Editing a minibinder against an Amycolatopsis hydrolase

The target was an AB hydrolase-1 domain-containing protein from Amycolatopsis.

Target sequence, possibly a single domain: MLAFRETGPSGGVPVVLLHALGSNTGTWDDFAGRLARRVVAVDLPGHGDSAHVENYSLDAMADGVAELLGDEADLVGHSMGGRVAVLLAQRLPGRVRRLVVEDAGHRVHGSRPEEFAAVAGEFLGPA

Starting binder: GVRFEADPENLSPAVRRHIARSARIAALLAEAGADALFVPPDGDEDEDPYLTARPLSVSGDRVVLRLRLFDARTGAERWSSRLTVDLP

A model of the two together, with the target as the first chain:
């Protein structure tokens, strides 16, 4: 099972956060602190505290994350994490409610944290 | 393809590409039951604004979406349209 950090109020549809290649759950600390939601930040395979795997494919990453999803989740993915999130939504119909895709390269959740949290928080809404 | 009710031609080519790519992804996600927000990379300008896509209907290979573009700094809606996406 992948390593993760859970913050915020217990219960409700979680917001699952997926970092970019070369990053870890720490990239989300500011964003997670701005949400009034149950947040689950995940270390993807071979990152942070998660074990290495033999093959680092989108499929392998999606498989690992799928084990942490309950009946429903909202997903936020940055760069590679966004690609994993889109794949999860396609593979698991009805289990991904809302998806935020943060494009490659620049991490807006870090460089413009107030703007990102305001727009993403409004879009995600209540649990 | 993708058909707009409101013409996006007053938007830059980069923003039009962002809309078109996002709409195709959103249509696939709508069949899976997910709403989407697309956040462009950080830059000095608002060339790639924030875009929300919500499904209005899904019928066979046809998805009707509501797309909205927002200026992230002001929260102002820059453009909104219904789009019809025909999936292969």

None of these binders was made or assayed, so all structures and binding effects are predictions.

The first variant was A32W + V39N + D42N. Binder Ala32 made a backbone hydrogen bond with target Gly94, Val39 packed against target Glu102, Val108 and Phe116, and Asp42 bonded to target Ser111 and Arg112. Predicted affinity was far lower, and no reliable pose emerged. Losing a hydrophobic contact and a salt bridge together may have been responsible.

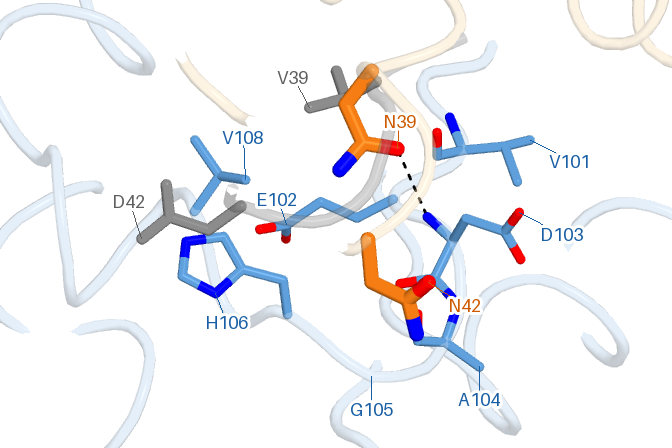
V39N + D42N near target Glu102, His106 and Val108, with old side chains gray, new ones orange and target residues blue. Dashes in these pictures mark polar contacts in a single prediction; the text counts only contacts that most of the models share.

P41N + A72I changed two binder loop residues: Pro41 rested on target Asp103, and Ala72 grazed target Glu115 and Val119. Predicted binding was about the same, so the starting design remained the parent sequence. Asn41 added contacts with target Ala104 and His106 without evident benefit, while Ile72 stayed peripheral.

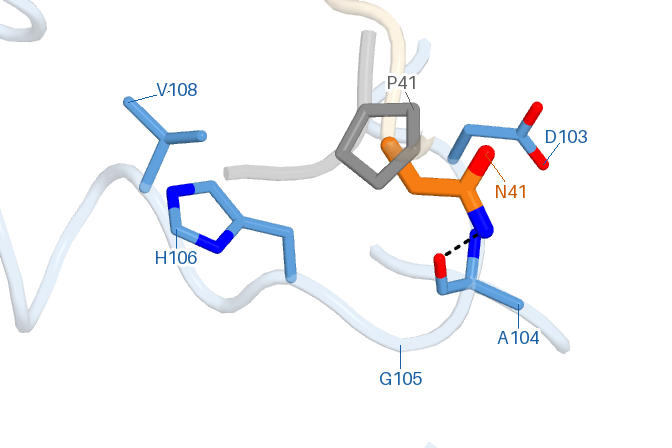
P41N beside target Asp103, Ala104 and His106.

Next came L37A + F38V + P88H. In the binder's second strand, Leu37 lay against target Val100, Val119, Ala120 and Phe123, and Phe38 against target Val101; binder Pro88 had no lasting contact. The variant was predicted to bind far worse and could not be placed confidently. Alanine probably left that hydrophobic patch unfilled, though the edit was not isolated.

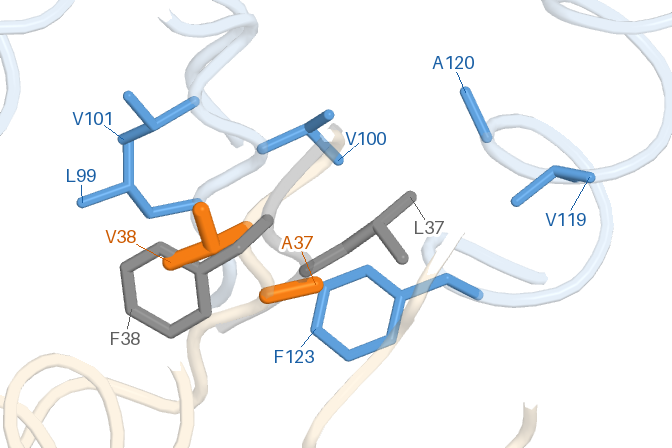
L37A + F38V near target Val100, Val101 and Phe123.

In A36T + E45D, binder Ala36 had only brushed target Leu99 and Phe123, and Glu45 had no steady partner. The modelled interface improved, and this became the parent sequence. Thr36 packed against target Leu99, while Asp45 remained uninvolved. Threonine's branched side chain suits strands, making it the likelier contributor.

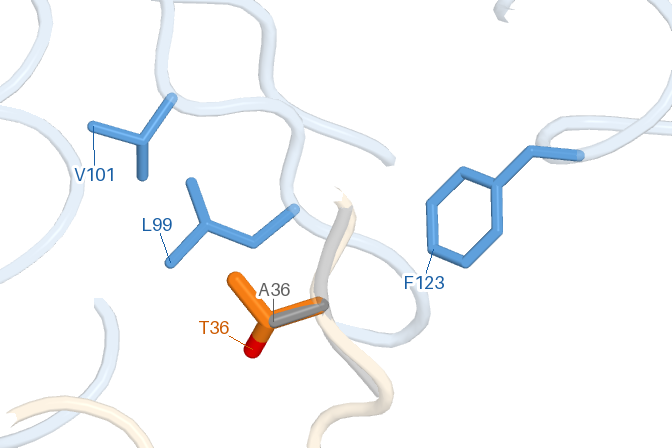
A36T beside target Leu99, Val101 and Phe123.

A34V + D35E + D48A followed. Binder Ala34 touched target Val96, Asp35 made backbone bonds with target Arg97 and Leu99, and Asp48 skimmed target Arg112. Predicted affinity was higher, and all three edits were kept. Val34 now met target Arg98, although backbone bonds to target Gly94 and Arg97 disappeared. These contacts do not readily explain the gain.

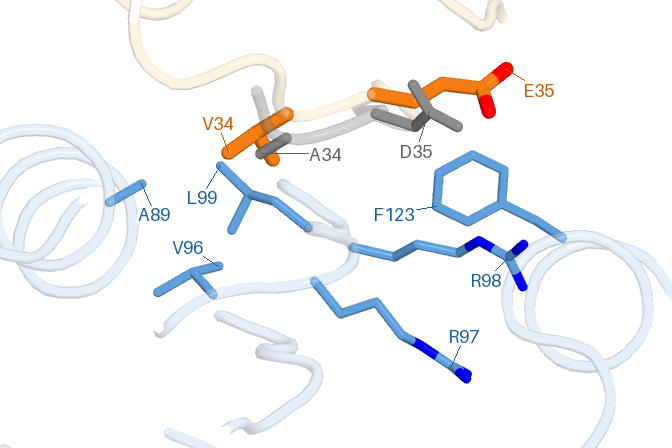
A34V + D35E near target Val96, Arg98 and Leu99.

E35D + V39I altered binder Glu35, which touched target Phe123, and Val39, which sat against target Glu102, Val108 and Phe116. Predicted affinity was essentially unchanged, and neither edit was kept. Both positions held their contacts, and Ile39 also reached target Val100, suggesting room for an extra carbon.

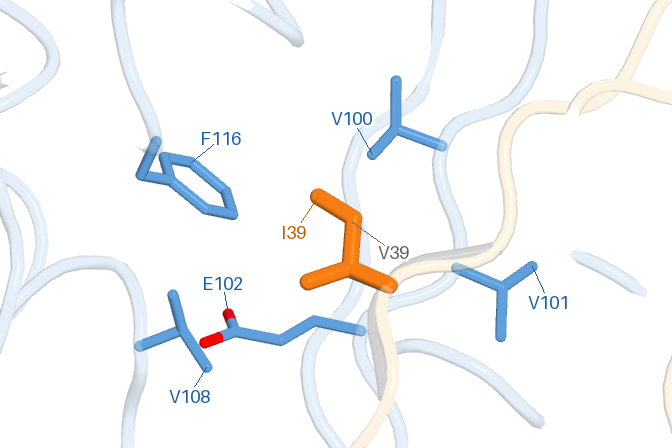
V39I among target Val100, Val108 and Phe116.

L28Q + L37R replaced two binder leucines, one grazing target Gln90 and the other covering the patch around target Val100. The pair was predicted to weaken binding. Gln28's backbone bonded to target Gln90, and Arg37 formed a salt bridge with target Glu122 but left Val100 and Ala120. The polar gains apparently did not repay the lost packing.

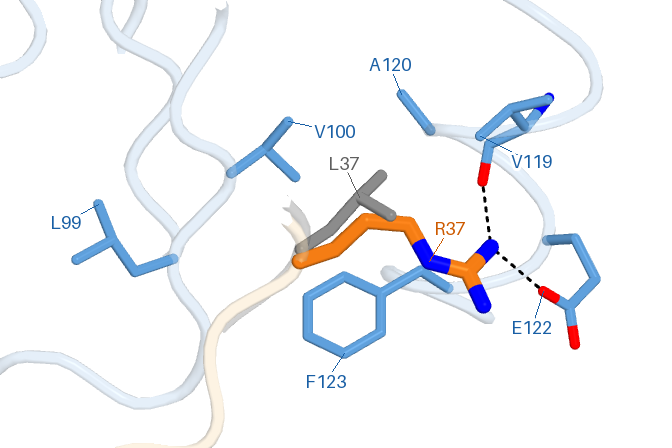
L37R near target Val119, Glu122 and Phe123.

With A32I + V34Q + L37F, the binder gave up Ala32, lightly touching target Ala89 and Pro93, Val34, against target Arg98, and Leu37 on its hydrophobic patch. The modelled interface deteriorated sharply. Phe37 kept leucine's partners and Ile32 packed more closely, but binder Glu35 lost its backbone bond to target Leu99. Added bulk may have disturbed the strand pairing.

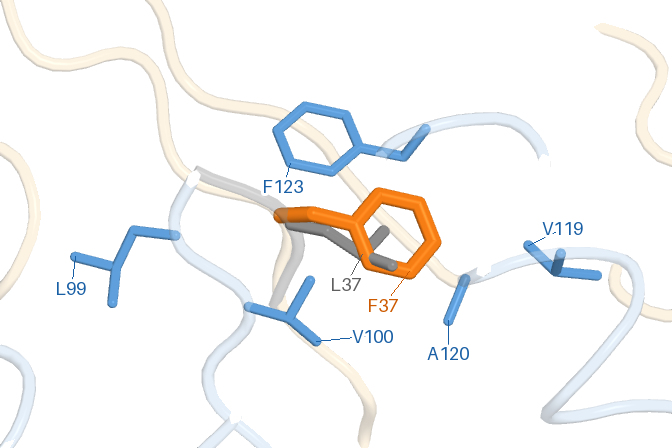
L37F among target Val100, Val119 and Phe123.

E35I + Y50Q + R73Y changed binder Glu35, against target Phe123, Tyr50, which hydrogen-bonded to target Glu115 and touched Val119, and Arg73, near the like-charged target Arg112. Predicted affinity was much lower. Ile35 preserved its contacts and Tyr73 made only glancing ones, while Gln50 lost target Glu115, plausibly because glutamine lacks tyrosine's reach.

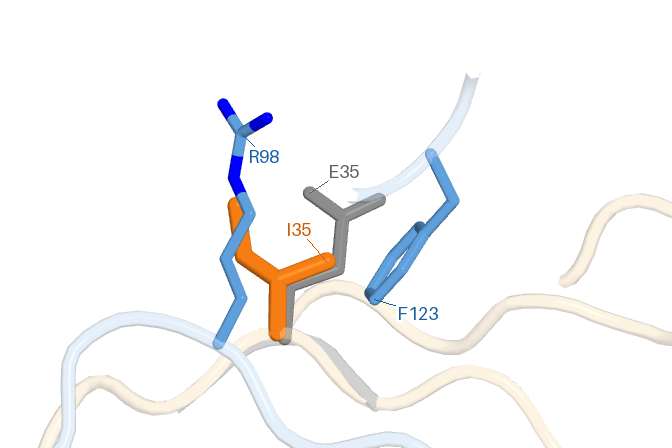
E35I beside target Arg98 and Phe123.

In L29Y + T36Y + P41V, binder Leu29 had contacted target Val86, Ala89 and Gln90, Thr36 target Leu99, and Pro41 target Asp103. This variant was predicted to bind far worse. No dependable pose was found, so crowding by the two tyrosines is only a guess.

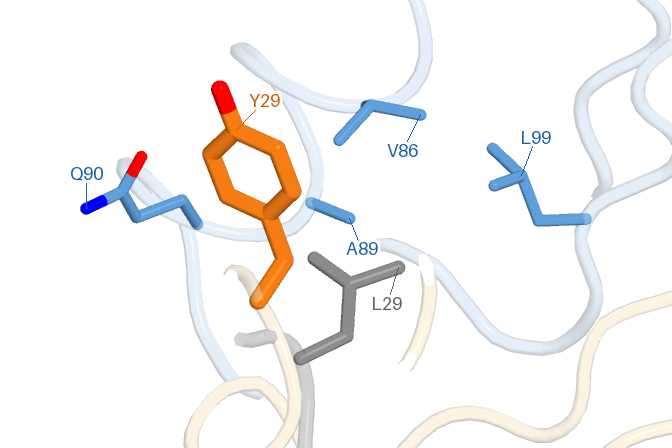
L29Y near target Val86, Ala89 and Gln90.

L37F + P41D + D42E edited binder Leu37 on the hydrophobic patch, Pro41 beside target Asp103, and Asp42, which engaged target His106, Ser111 and Arg112. The combination was predicted to weaken binding greatly. Phe37 retained its partners, Asp41 shifted to target Ala104, and Glu42 kept the salt bridge but lost the bond to target Ser111. Side-chain size may matter at 37 and 42 even when the chemistry is conserved.

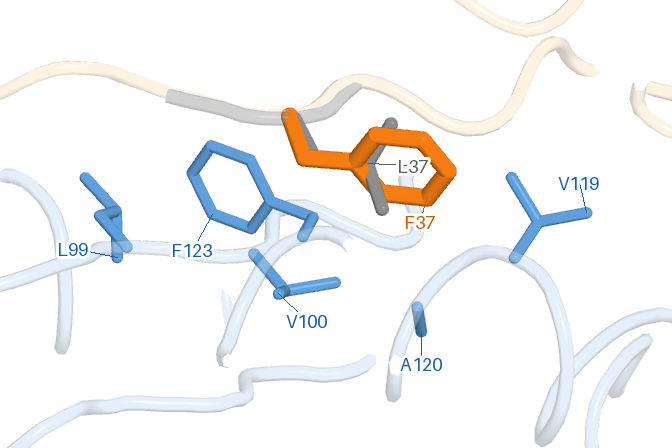
L37F beside target Val100, Ala120 and Phe123.

I25L + L28H + L37T involved binder Ile25, on target Val86, Leu28, at the edge of target Gln90, and again Leu37 on its patch. Predicted affinity fell steeply, with no trustworthy bound arrangement. Threonine was probably too short and polar to replace Leu37, although the helix edits could also have contributed.

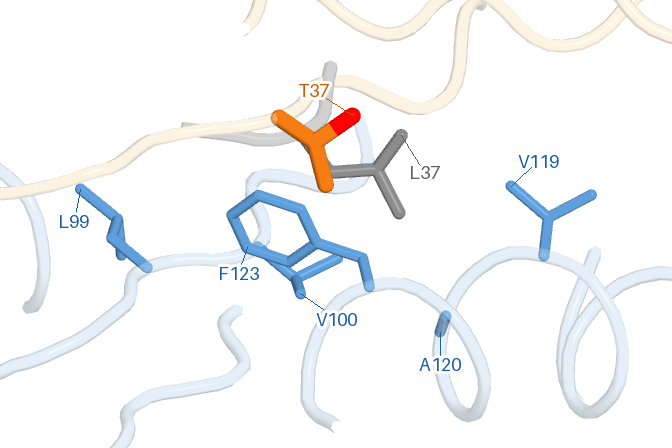
L37T near target Val100, Val119 and Phe123.

H18F + L29A + F38V changed binder His18, which had no steady contact, Leu29, against target Val86, Ala89 and Gln90, and Phe38, on target Val101. The variant was predicted to bind better and became the parent sequence. All three new residues touched the target only lightly, but binder Ile25 moved from target Val86 to Val101, Leu28 took over target Val86, and Val34 gained target Val96. Smaller side chains may have let the binder helix settle differently. The result also made F38V a less likely cause of the earlier loss alongside L37A.

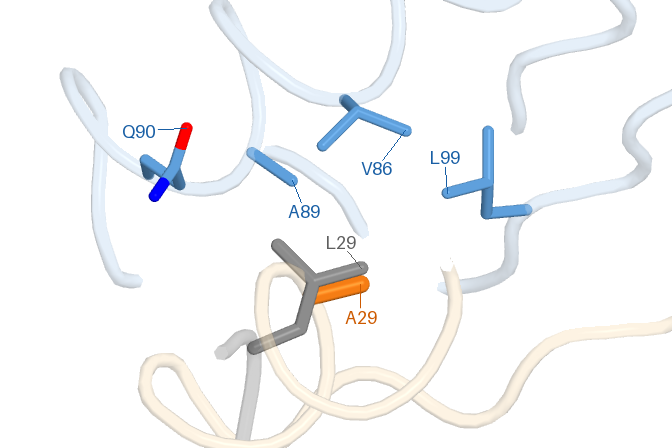
L29A near target Val86, Gln90 and Leu99.

In F18H + E35K + D42Q, binder Phe18 had grazed target Asp103, Glu35 had contacted target Leu99 and Phe123, and Asp42 had bonded to target His106, Ser111 and Arg112. The modelled interface deteriorated severely. His18 had no lasting contact and Lys35 kept the old ones, whereas Gln42 lost all three bonds. That points to the aspartate's importance without isolating it.

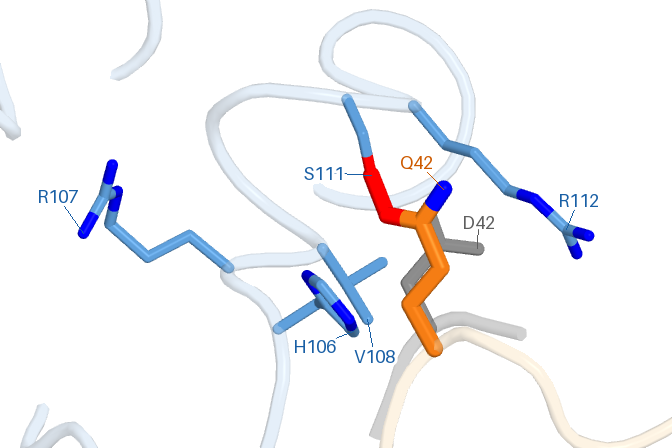
D42Q beside target His106, Ser111 and Arg112.

F4Y + V39I paired an edit at binder Phe4, which had no regular target partner, with one at Val39, against target Glu102, Val108 and Phe116. Predicted binding stayed about level, and the parent sequence was retained. Tyr4 remained uninvolved, and binder Tyr50 lost target Glu115, so that contact seems dispensable. Ile39 kept its backbone bonds and its packing against target Val108 and Phe116, probably explaining the tolerance.

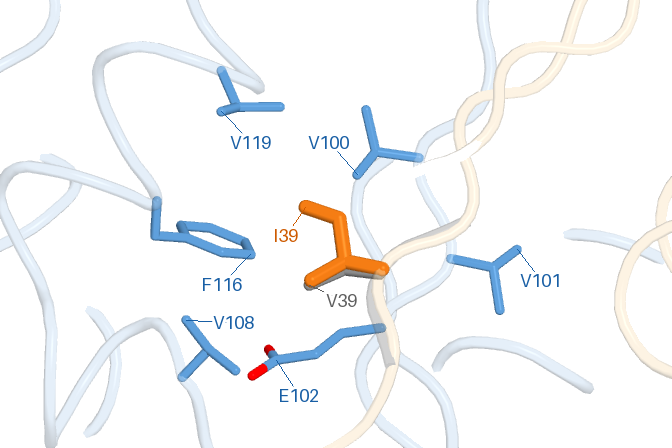
V39I near target Glu102, Val108 and Phe116.

T36Y + Y50L replaced binder Thr36, on target Leu99, and Tyr50, against target Glu115 and Val119. Predicted affinity was far lower, and the binder's position became uncertain. Tyrosine may be too bulky at 36, or leucine a poor substitute for the ring at 50; neither edit was tried alone.

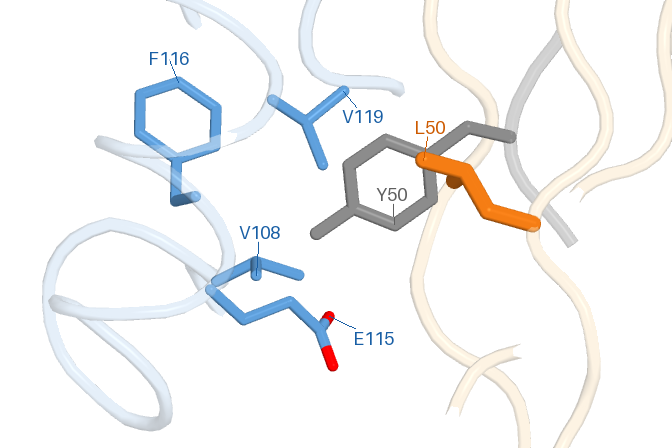
Y50L laid onto the parent sequence's pose, near target Glu115 and Val119.

I25A + P41D + Y50R changed binder Ile25, on target Val101, Pro41, on target Asp103 and Gly105, and Tyr50, on target Glu115 and Val119. This variant was predicted to bind much worse. Ala25 merely brushed target Val86, Asp41 moved to target Ala104, and Arg50 paired with target Glu115 but approached the positive Arg112. Binder Leu37 and Val39 also lost some packing, so repulsion and a looser fit may have outweighed the salt bridge.

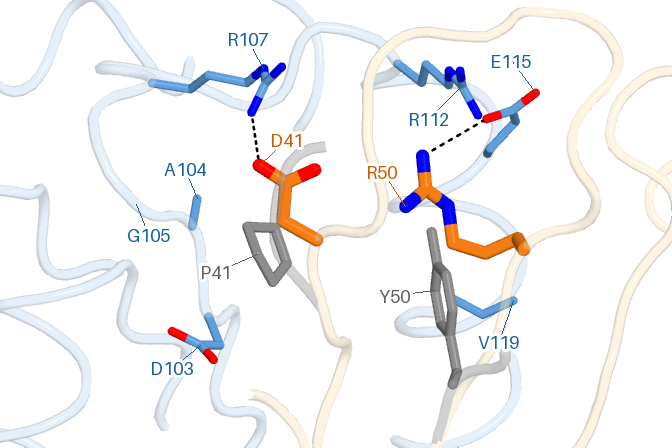
P41D + Y50R near target Asp103, Arg112 and Glu115.

The best design carried H18F + L29A + A34V + D35E + A36T + F38V + E45D + D48A and was predicted to bind far better than the start, with a confidently modelled interface.

Final binder: GVRFEADPENLSPAVRRFIARSARIAALAAEAGVETLVVPPDGDDDEAPYLTARPLSVSGDRVVLRLRLFDARTGAERWSSRLTVDLP

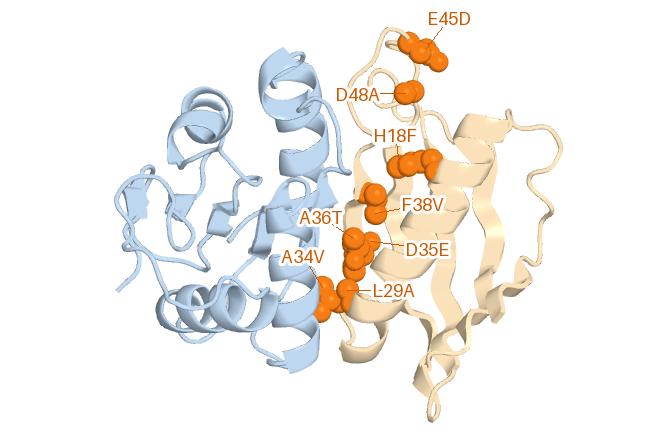
The final complex, with the target pale blue, the binder pale orange and side chains that differ from the start as orange spheres.

For this target, the predictions favor a binder strand whose backbone at 35, 37 and 39 pairs with target Leu99, Val101 and Asp103. Its side chains should be nonpolar and well fitted: leucine at 37 for target Val100, Val119, Ala120 and Phe123, and valine or isoleucine at 39 for target Val108 and Phe116. Beyond the strand, they favor a short acidic Asp42 for target Ser111 and Arg112, and an aromatic Tyr50 against target Glu115 and Val119. Compact binder residues at 29, 36 and 38 accompanied gains, with binder Ile25 and Leu28 covering target Val101 and Val86.

The predictions argue against replacing binder Leu37, Asp42 or Tyr50, placing tyrosine at 36 or aspartate at 41, and trading hydrophobic packing for a salt bridge. Every variant combined several edits, so these preferences at single positions remain inferences.